A phenylalanine in a surface loop marks this site on 7,8-dihydroneopterin aldolase from an Eisenbacteria bacterium. The binder is a helical miniprotein of 92 residues. All structures and binding effects described here are computed, and none has been measured.

Target sequence: MDRMSLVNMVLFPRLGVTEWEKEGVNKVALDLDLYLDMEAAAREDRMSATVDYSEVYTRVQEVSKVRKYHLIESLTHDIVQTVFESFPQVVRVVARLRKKNLPFDANLDHVEVSLDRSR

Starting binder sequence: MSKKEKRESVIRQIYQIVVKHGKIEDKEKQEKGFKRLLALLDEIFTEAKSPKIREEHAYDVLDHLIDNDKIKSKKDKERLEKLLLKLAKLYN

Predicted starting complex, target first:
């Protein structure tokens, strides 16, 4: 199945579950894989037959700012849901959200949550 | 003064506002917090793809610091905004 990916999208969500959120800036990075049939768009060179990735970017940015999240899983869930609600052509979404700046001294690169959902 | 030294000086001034409003009195905790903020802001502004994106991120950082540290002083908010915009330009 064909795929469009937005890679390393930086977000500044409101997170409220830890001392980290109280002491600093919450930055996360998102990989978003959108699965859809691209045959018509590719053959016809027609914008209306594909997903507008700039609109996806805008909608995801908005979701990250609309409310305070206690879990990065919940933010990631809402990102997936807004994609399904706004882009009917998308039949499957894989969202991988990474938080690199942790509130403790950790010998690891990041924490990642991965949600894989189909309609 | 090198660009690195200018960036650190600006971040130190930003962090002093955070310390004031967060009422962080433990000197060891202050220094750890400063190093953490320094590393984070350096990453944010280095990774940004353009001056326009750096400015946008400066406003994202501003909003977070105001909200997270409950900064209500108009004077301090304006100073924080000026410092963050100055910092962003030091990465251009």
């Amino acid at each position: 199945m064909d795929r469009m990916s937005l890679v390393n999208m930086v977000l500044f969500p409101r997170l409220g579950v830890t001392e980290w959120e109280k002491e600093g800036v919450n930055k996360v990075a998102l990989d978003l894989d959108l699965y859809l049939d691209m045959e018509a768009a590719a053959r016809e060179d027609r914008m209306s037959a594909t997903v507008d990735y700039s609109e996806v970017y805008t909608r995801v940015q908005e979701v990250s700012k609309v409310r305070k999240y206690h879990l990065i899983e919940s933010l990631t869930h809402d990102i997936v849901q807004t994609v399904f609600e706004s882009f009917p052509q998308v039949v499957r979404v894989v969202a991988r959200l990474r938080k690199k700046n942790l509130p403790f001294d950790a010998n690891l690169d990041h924490v990642e949550v991965s949600l894989d959902r189909s309609r | 003064m090198s660009k690195k030294e200018k960036r650190e000086s600006v971040i130190r001034q930003i962090y002093q506002i955070v310390v004031k409003h967060g009422k962080i009195e433990d000197k060891e905790k202050q220094e750890k917090g400063f190093k953490r903020l320094l590393a984070l802001l350096d990453e944010i502004f280095t990774e940004a793809k353009s001056p326009k994106i750096r400015e946008e991120h400066a406003y994202d950082v501003l909003d977070h610091l105001i909200d997270n540290d409950k900064i209500k002083s108009k004077k301090d908010k304006e100073r924080l905004e000026k410092l963050l915009l100055k910092l962003a330009k030091l990465y251009n």

The phenylalanine is target Phe12, and a nearby stretch of loop carries target Glu23, Gly24, Val25, Asn26 and Lys27. The binder meets these loops with its second and third helices. Each step edits the parent sequence, meaning the best design so far, and is judged against it. Residues belong to the binder unless assigned to the target.

The first step is His57→Leu/Asn68→Asp, with which binding is expected to fall sharply. In the parent, these third-helix residues hold separate loops: His57 rests on target Phe12, while Asn68 touches target Glu21 and hydrogen-bonds to the backbone of target Gly24. The variant cannot be placed reliably. A carboxylate near target Glu21 may be unwelcome, but the two edits cannot be separated.

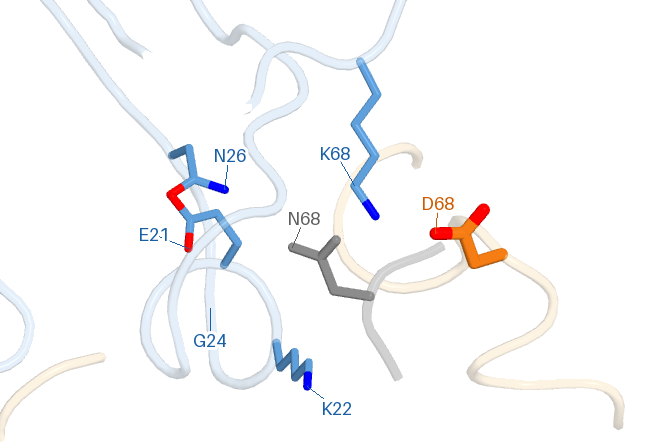
Asn68→Asp, laid onto the parent's pose near target Glu21 and Gly24, with the old side chain gray, the new one orange and target residues blue. Only one of the repeated predictions is pictured each time, with dashes for its possible hydrogen bonds; the description keeps to bonds found in a majority of the models.

The Leu40→Ile/Glu43→Asp/Ile44→Leu variant is predicted to bind much less tightly. On the second helix, Leu40 lies against target Val25, Lys27 and Asn101, Glu43 forms a salt bridge with target Lys27, and Ile44 meets target Phe12 and Lys27. These conservative edits leave no dependable binding mode, suggesting that branching and reach matter as well as chemical class.

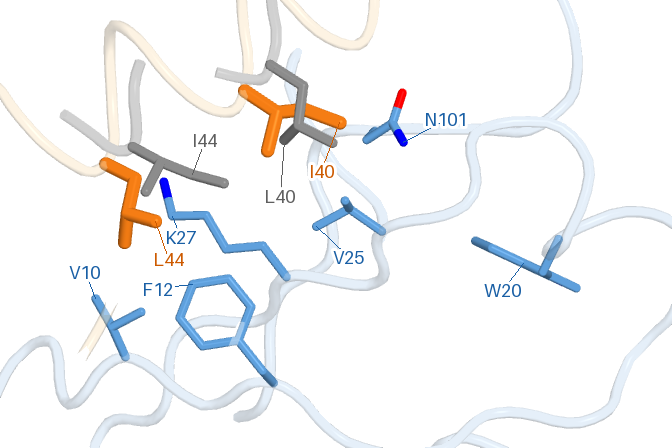
Leu40→Ile and Ile44→Leu beside target Phe12, Val25, Lys27 and Asn101.

After Leu40→Trp/Asp67→Glu, the modelled interface is plausibly far less stable. Asp67, on the third helix, only grazes target Arg14, whereas Leu40 sits well within the interface. An indole may be too bulky there, although the complex is too uncertain to show it.

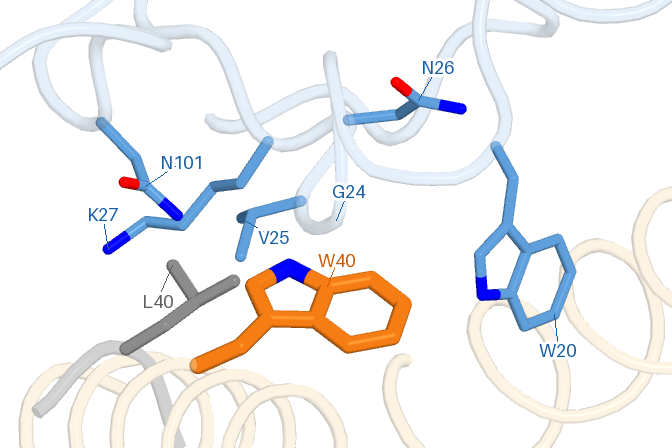
Leu40→Trp near target Trp20, Val25, Lys27 and Asn101.

Leu65→Phe is predicted to reduce affinity. The third-helix leucine contacts target Val25, but the ring meets target Trp20 instead. Asn68 loses its hydrogen bond to target Gly24, and His64 switches its bond from the backbone of target Phe12 to that of Pro13. The larger side chain apparently unsettles its neighbors.

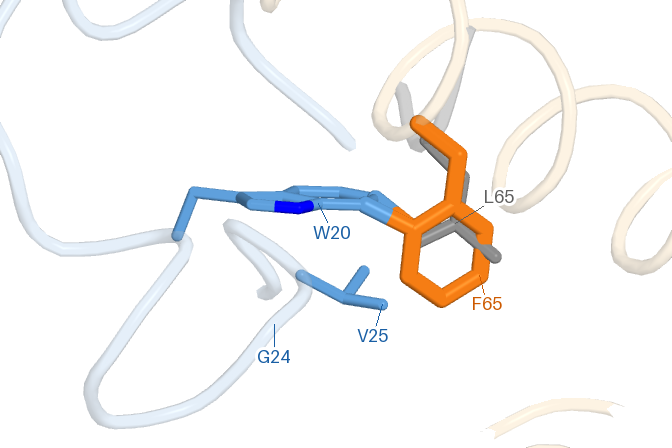
Leu65→Phe with target Trp20, Gly24 and Val25.

Relative to the parent, Lys29→Leu/Leu40→Phe/Glu43→Tyr greatly weakens the computed association. Lys29, on the second helix, has no lasting target contact. The other edits put rings in place of the leucine on target Val25 and an acid paired with target Lys27, and no trustworthy arrangement emerges.

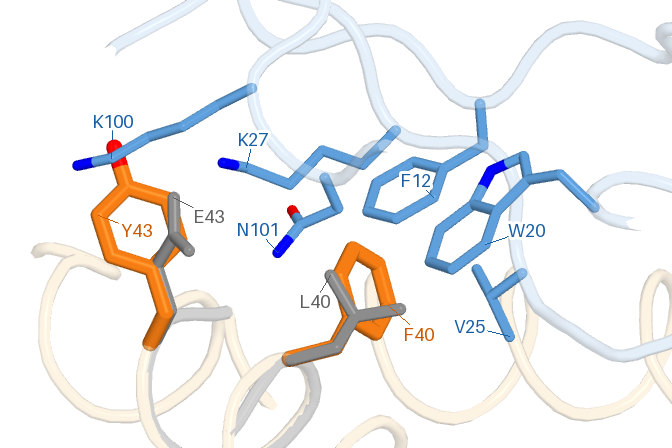
Leu40→Phe and Glu43→Tyr, laid onto the parent's pose near target Val25, Lys27 and Asn101.

With Leu40→Met, binding is expected to decrease. Methionine keeps target Val25 and Asn101 but gives up Lys27. Glu43 gains a salt bridge to target Lys100 and Asn68 reaches target Glu23, yet Ile44 leaves target Lys27 and Leu65 leaves target Val25. The flexible, unbranched chain seems to support the surrounding packing less well than leucine.

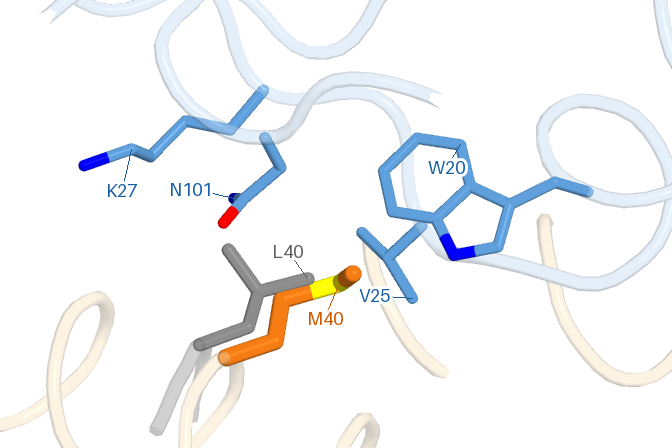
Leu40→Met among target Trp20, Val25, Lys27 and Asn101.

The Lys29→Asn/Arg36→Pro/Leu40→Met variant is predicted to bind far more weakly, and its position on the target is unresolved. Besides repeating the methionine edit, it removes the salt bridge from Arg36 to target Glu23. Proline lacks a backbone amide hydrogen and may also distort the second helix.

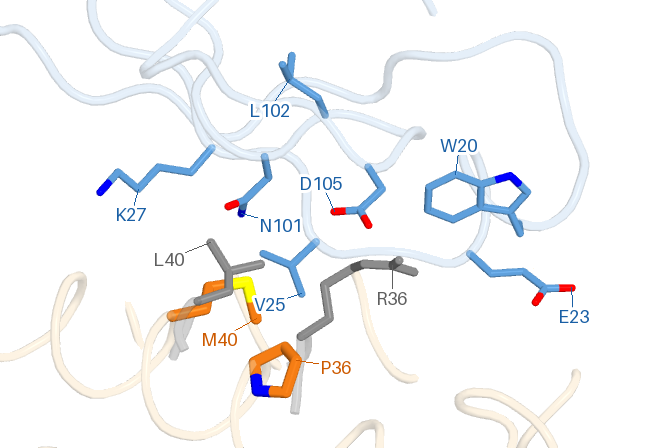
Leu40→Met and Arg36→Pro near target Glu23, Val25 and Asn101.

Leu40→Lys/Val61→Leu/Asp63→Glu leaves a modelled interface that is plausibly much less stable. Leu40 and the third-helix Val61 both bear on target Val25, while Asp63 only brushes target Arg14. No reliable complex results, possibly because a positive charge now enters a nonpolar contact next to target Lys27.

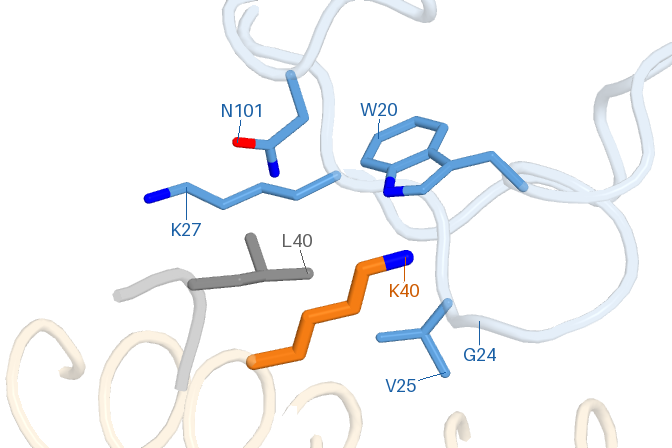
Leu40→Lys beside target Val25, Lys27 and Asn101.

His57→Glu/Asp69→Phe is predicted to enhance affinity. Glu57 still lies against target Phe12, as the histidine did. Further along the third helix, Asp69 scarcely reached target Lys22, whereas Phe69 settles against target Gly24. Glycine leaves the backbone accessible to a flat ring, which may outweigh the contact lost between Leu40 and target Lys27. Neither edit is isolated, and both enter the parent sequence.

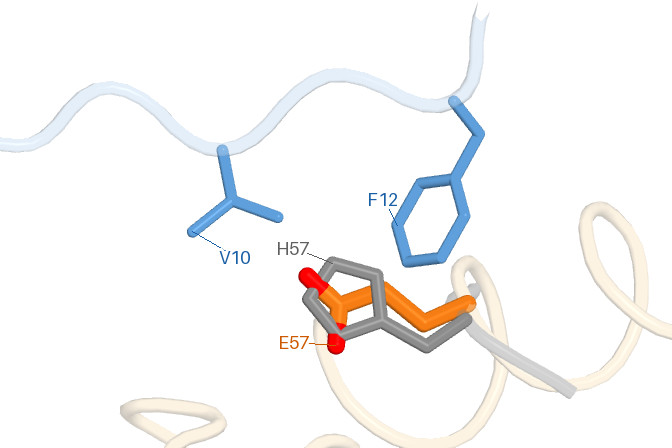
His57→Glu next to target Val10 and Phe12.

Against this new parent, Glu43→Asp/Glu57→Gln/Leu65→Met greatly weakens the computed association. Asp43 retains the salt bridge to target Lys27 and Gln57 stays on target Phe12. However, Met65 only skims target Glu23 and Gly24, where leucine fitted against Gly24 and Val25, and His64 loses its hold on target Asn26. A loosened grip on this loop is a likely cause.

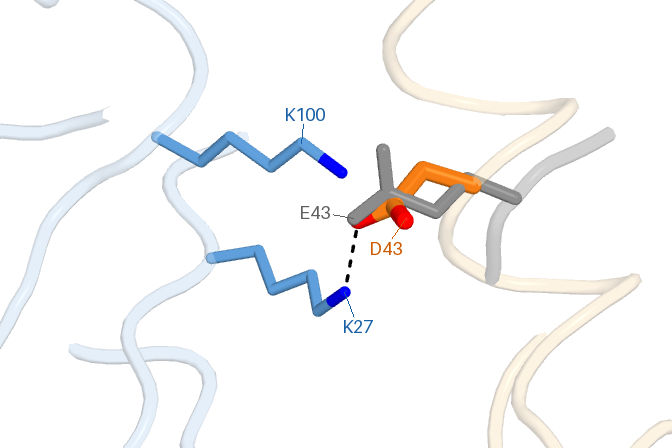
Glu43→Asp with target Lys27 and Lys100.

With Leu40→Ala/Glu43→Tyr/Ile44→Thr, binding is expected to drop steeply. Ala40 keeps target Val25 but not Asn101, Tyr43 trades the salt bridge with target Lys27 for contact with target Lys100, and Thr44 keeps isoleucine's partners. The binder shifts, and although Glu57 picks up target Lys27, the salt bridges from Arg36 to target Asp105 and from Asp60 to target Lys65 break. The original side chains probably help set the binder's orientation.

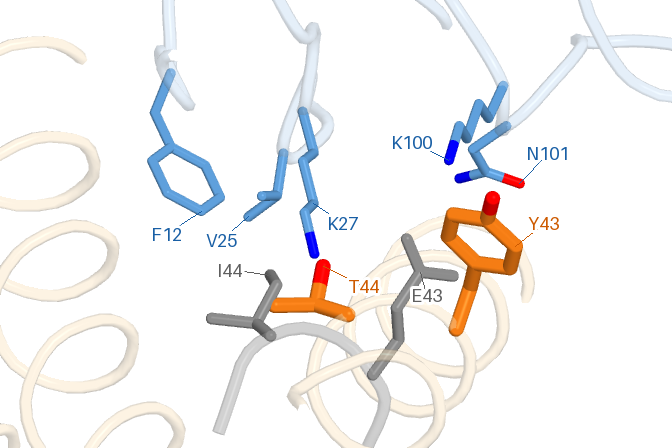
Ile44→Thr and Glu43→Tyr near target Phe12, Lys27 and Lys100.

The Lys32→Leu/Leu37→Phe/Asn68→His variant is predicted to bind much less tightly. On the second helix, Leu32 forfeits lysine's salt bridge to target Asp105, while Phe37 makes a new contact with target Glu23. His68 still touches target Gly24 but hydrogen-bonds to the backbone of target Glu21 instead. Arg36 also releases target Asp105 and His64 releases target Asn26, so the added packing seems a poor exchange for the polar links.

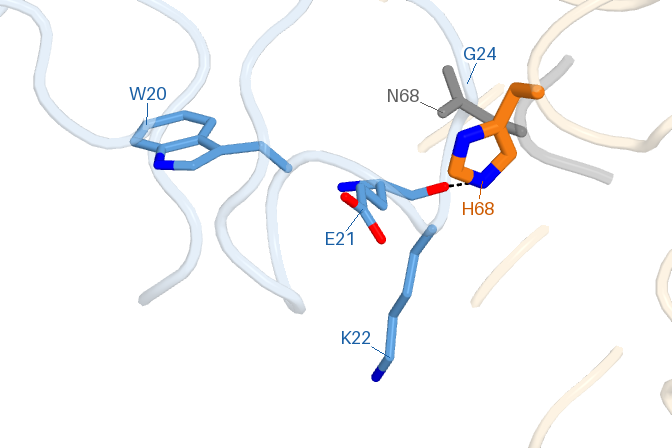
Asn68→His beside target Glu21, Lys22 and Gly24.

After Arg36→His/Asp60→Trp/His64→Trp, the modelled interface is plausibly far less stable. The edits remove the charges that pair with target Asp105 and Lys65, and replace the histidine that bonds to the backbone of target Phe12 and Asn26. Indoles on successive helical turns may crowd target Phe12, but the variant finds no convincing placement.

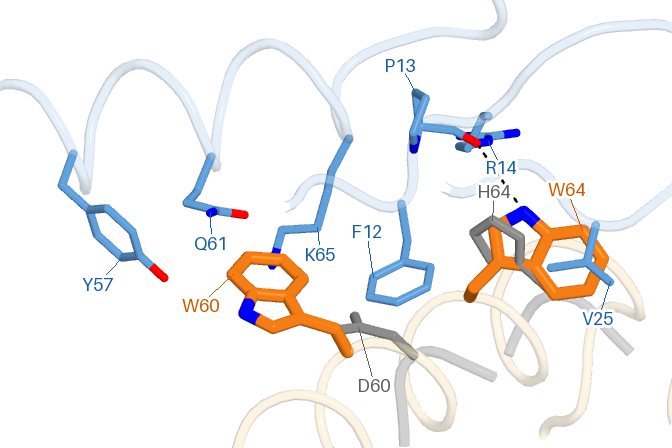
His64→Trp and Asp60→Trp near target Phe12, Arg14, Val25 and Lys65.

His64→Asn/Leu65→Ile/Asp67→Tyr is predicted to raise affinity. Asn64 keeps the hydrogen bonds to the backbone of target Phe12 and Asn26 and adds target Pro13; a compact amide that both donates and accepts seems well suited to linking the loops. Ile65 stays on target Val25. Tyr67 replaces a salt bridge to target Arg14 with packing against target Arg14 and Lys68, and Asp63 takes over the ion pair. Val61 also gains target Phe12 and Arg36 pairs with target Glu23. The edits share the credit and are all carried forward.

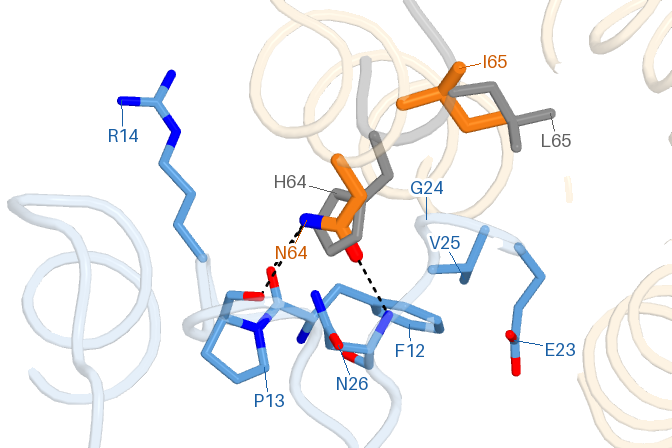
His64→Asn and Leu65→Ile among target Phe12, Pro13, Val25 and Asn26.

Relative to that parent, Gly22→Trp/Lys32→Asn/Asn64→Ser markedly weakens the computed association. Trp22, on the first helix, hardly reaches target Lys22, and Asn32 loses what had become a faint contact with target Asp105. Ser64 remains by target Val25 but makes none of asparagine's backbone hydrogen bonds, probably because it is too short to span the loops.

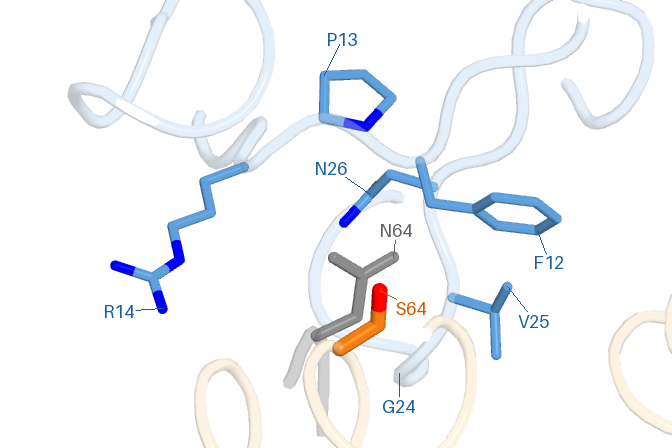
Asn64→Ser with target Phe12, Pro13, Val25 and Asn26.

With Arg36→Glu, binding is expected to decrease. Arginine pairs with target Glu23 and hydrogen-bonds to the backbone of target Leu102. Glutamate loses both interactions and, despite finding a salt bridge with target Lys22, brings its negative charge close to target Glu23. This lone edit suggests that a positive side chain suits the position better.

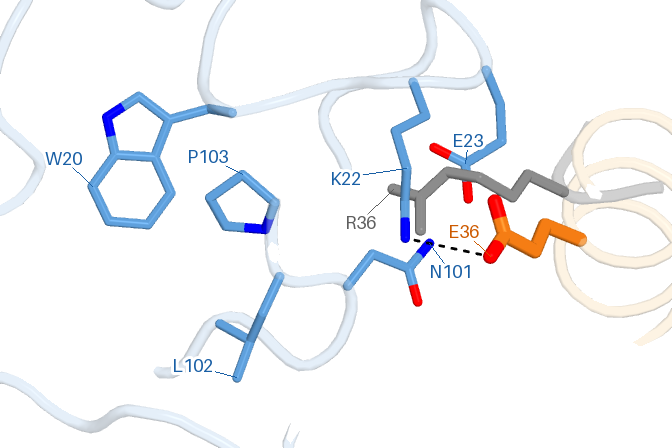
Arg36→Glu near target Lys22, Glu23 and Leu102.

The Tyr67→Asp variant is predicted to bind more tightly. The restored aspartate exchanges the ring's contacts with target Arg14 and Lys68 for a salt bridge to Arg14, which Asp63 relinquishes, and Asn64 settles against target Asn26. This basic patch appears to prefer the short acid, implying that the earlier gain came despite the tyrosine. Asp67 joins the parent sequence.

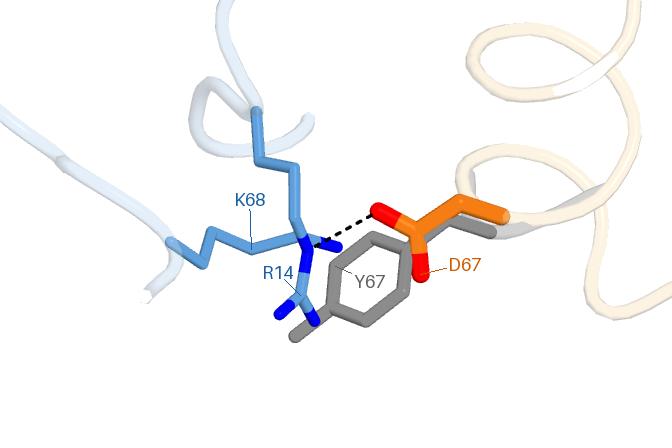
Tyr67→Asp beside target Arg14 and Lys68.

After Leu40→Phe/Asn68→Met, the modelled interface is plausibly much less stable. Phe40 abandons target Val25 for Asn101. Met68 spreads over target Val17, Glu21 and Gly24 but cannot supply asparagine's hydrogen bond to the Gly24 backbone. Val61 also leaves target Val25 and Glu43 loses its salt bridge to target Lys27, so the wider contact at the edge apparently fails to repay losses at the center.

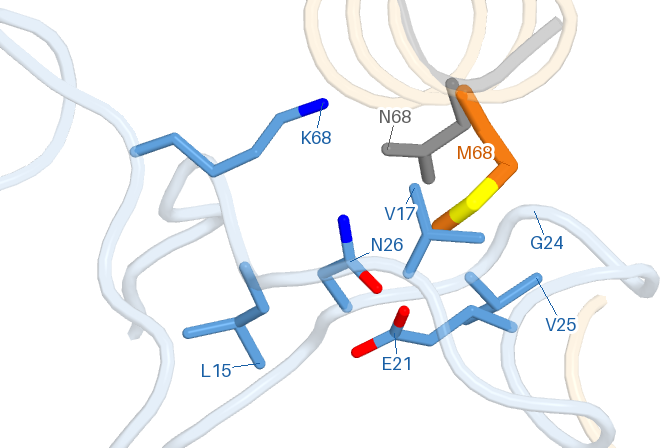
Asn68→Met among target Val17, Glu21 and Gly24.

Leu40→Val/Phe69→Arg is predicted to reduce affinity. Val40 still touches target Val25. Arg69 leaves the ring's seat on target Glu23 and Gly24, forming a salt bridge with target Glu19 and a hydrogen bond to the backbone of target Lys22. Meanwhile, Asn64 loses its bond to target Phe12, and the backbone bond between Ile65 and target Gly24 disappears. The new polar contacts may draw the helix out of register, although valine could also contribute.

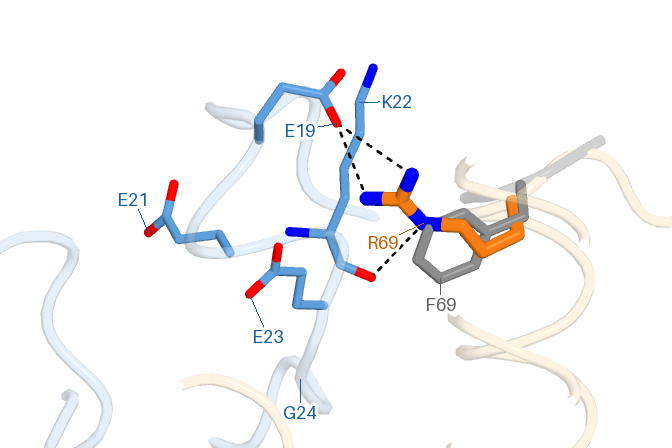
Phe69→Arg near target Glu19, Lys22, Glu23 and Gly24.

The best design overall therefore carries His57→Glu/His64→Asn/Leu65→Ile/Asp69→Phe, all on the third helix. Its interface is modelled with confidence, and its predicted binding is far better than that of the starting design.

Final binder sequence: MSKKEKRESVIRQIYQIVVKHGKIEDKEKQEKGFKRLLALLDEIFTEAKSPKIREEEAYDVLDNIIDNFKIKSKKDKERLEKLLLKLAKLYN

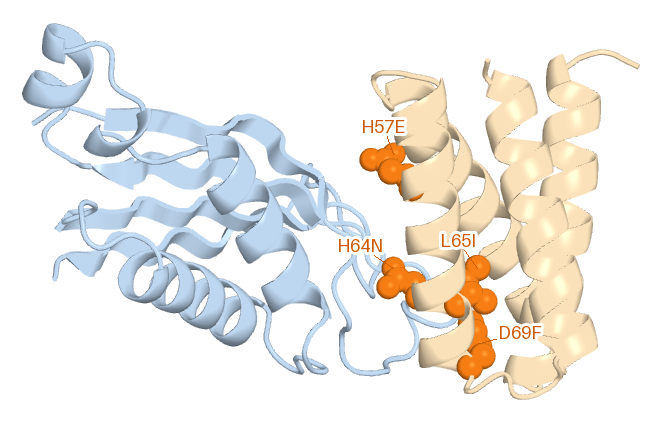
The final complex, with the target pale blue, the binder pale orange and the side chains that differ from the start shown as orange spheres.

For this target, the predictions favor a snug aliphatic cover over target Phe12 and Val25, supplied by Leu40, Ile44, Val61 and Ile65. Every variant replacing Leu40 fares worse, though only methionine is tested alone. Beside this core, they favor amides that hydrogen-bond to the loop backbones, with Asn64 linking target Phe12, Pro13 and Asn26, and Asn68 holding target Gly24. Phe69 over target Glu23 and Gly24 and Glu57 against target Phe12 are favored as a pair.

Around the rim, the preferred charges complement the target: Lys32 for target Asp105, Arg36 for target Glu23, Glu43 and Glu47 for target Lys27, Asp60 for target Lys65, and Asp67 for target Arg14. The predictions disfavor aromatic bulk at positions 40 and 65, an acid at 36, variants with tryptophan or serine at 64, and new peripheral contacts that come at the cost of the central packing and backbone hydrogen bonds.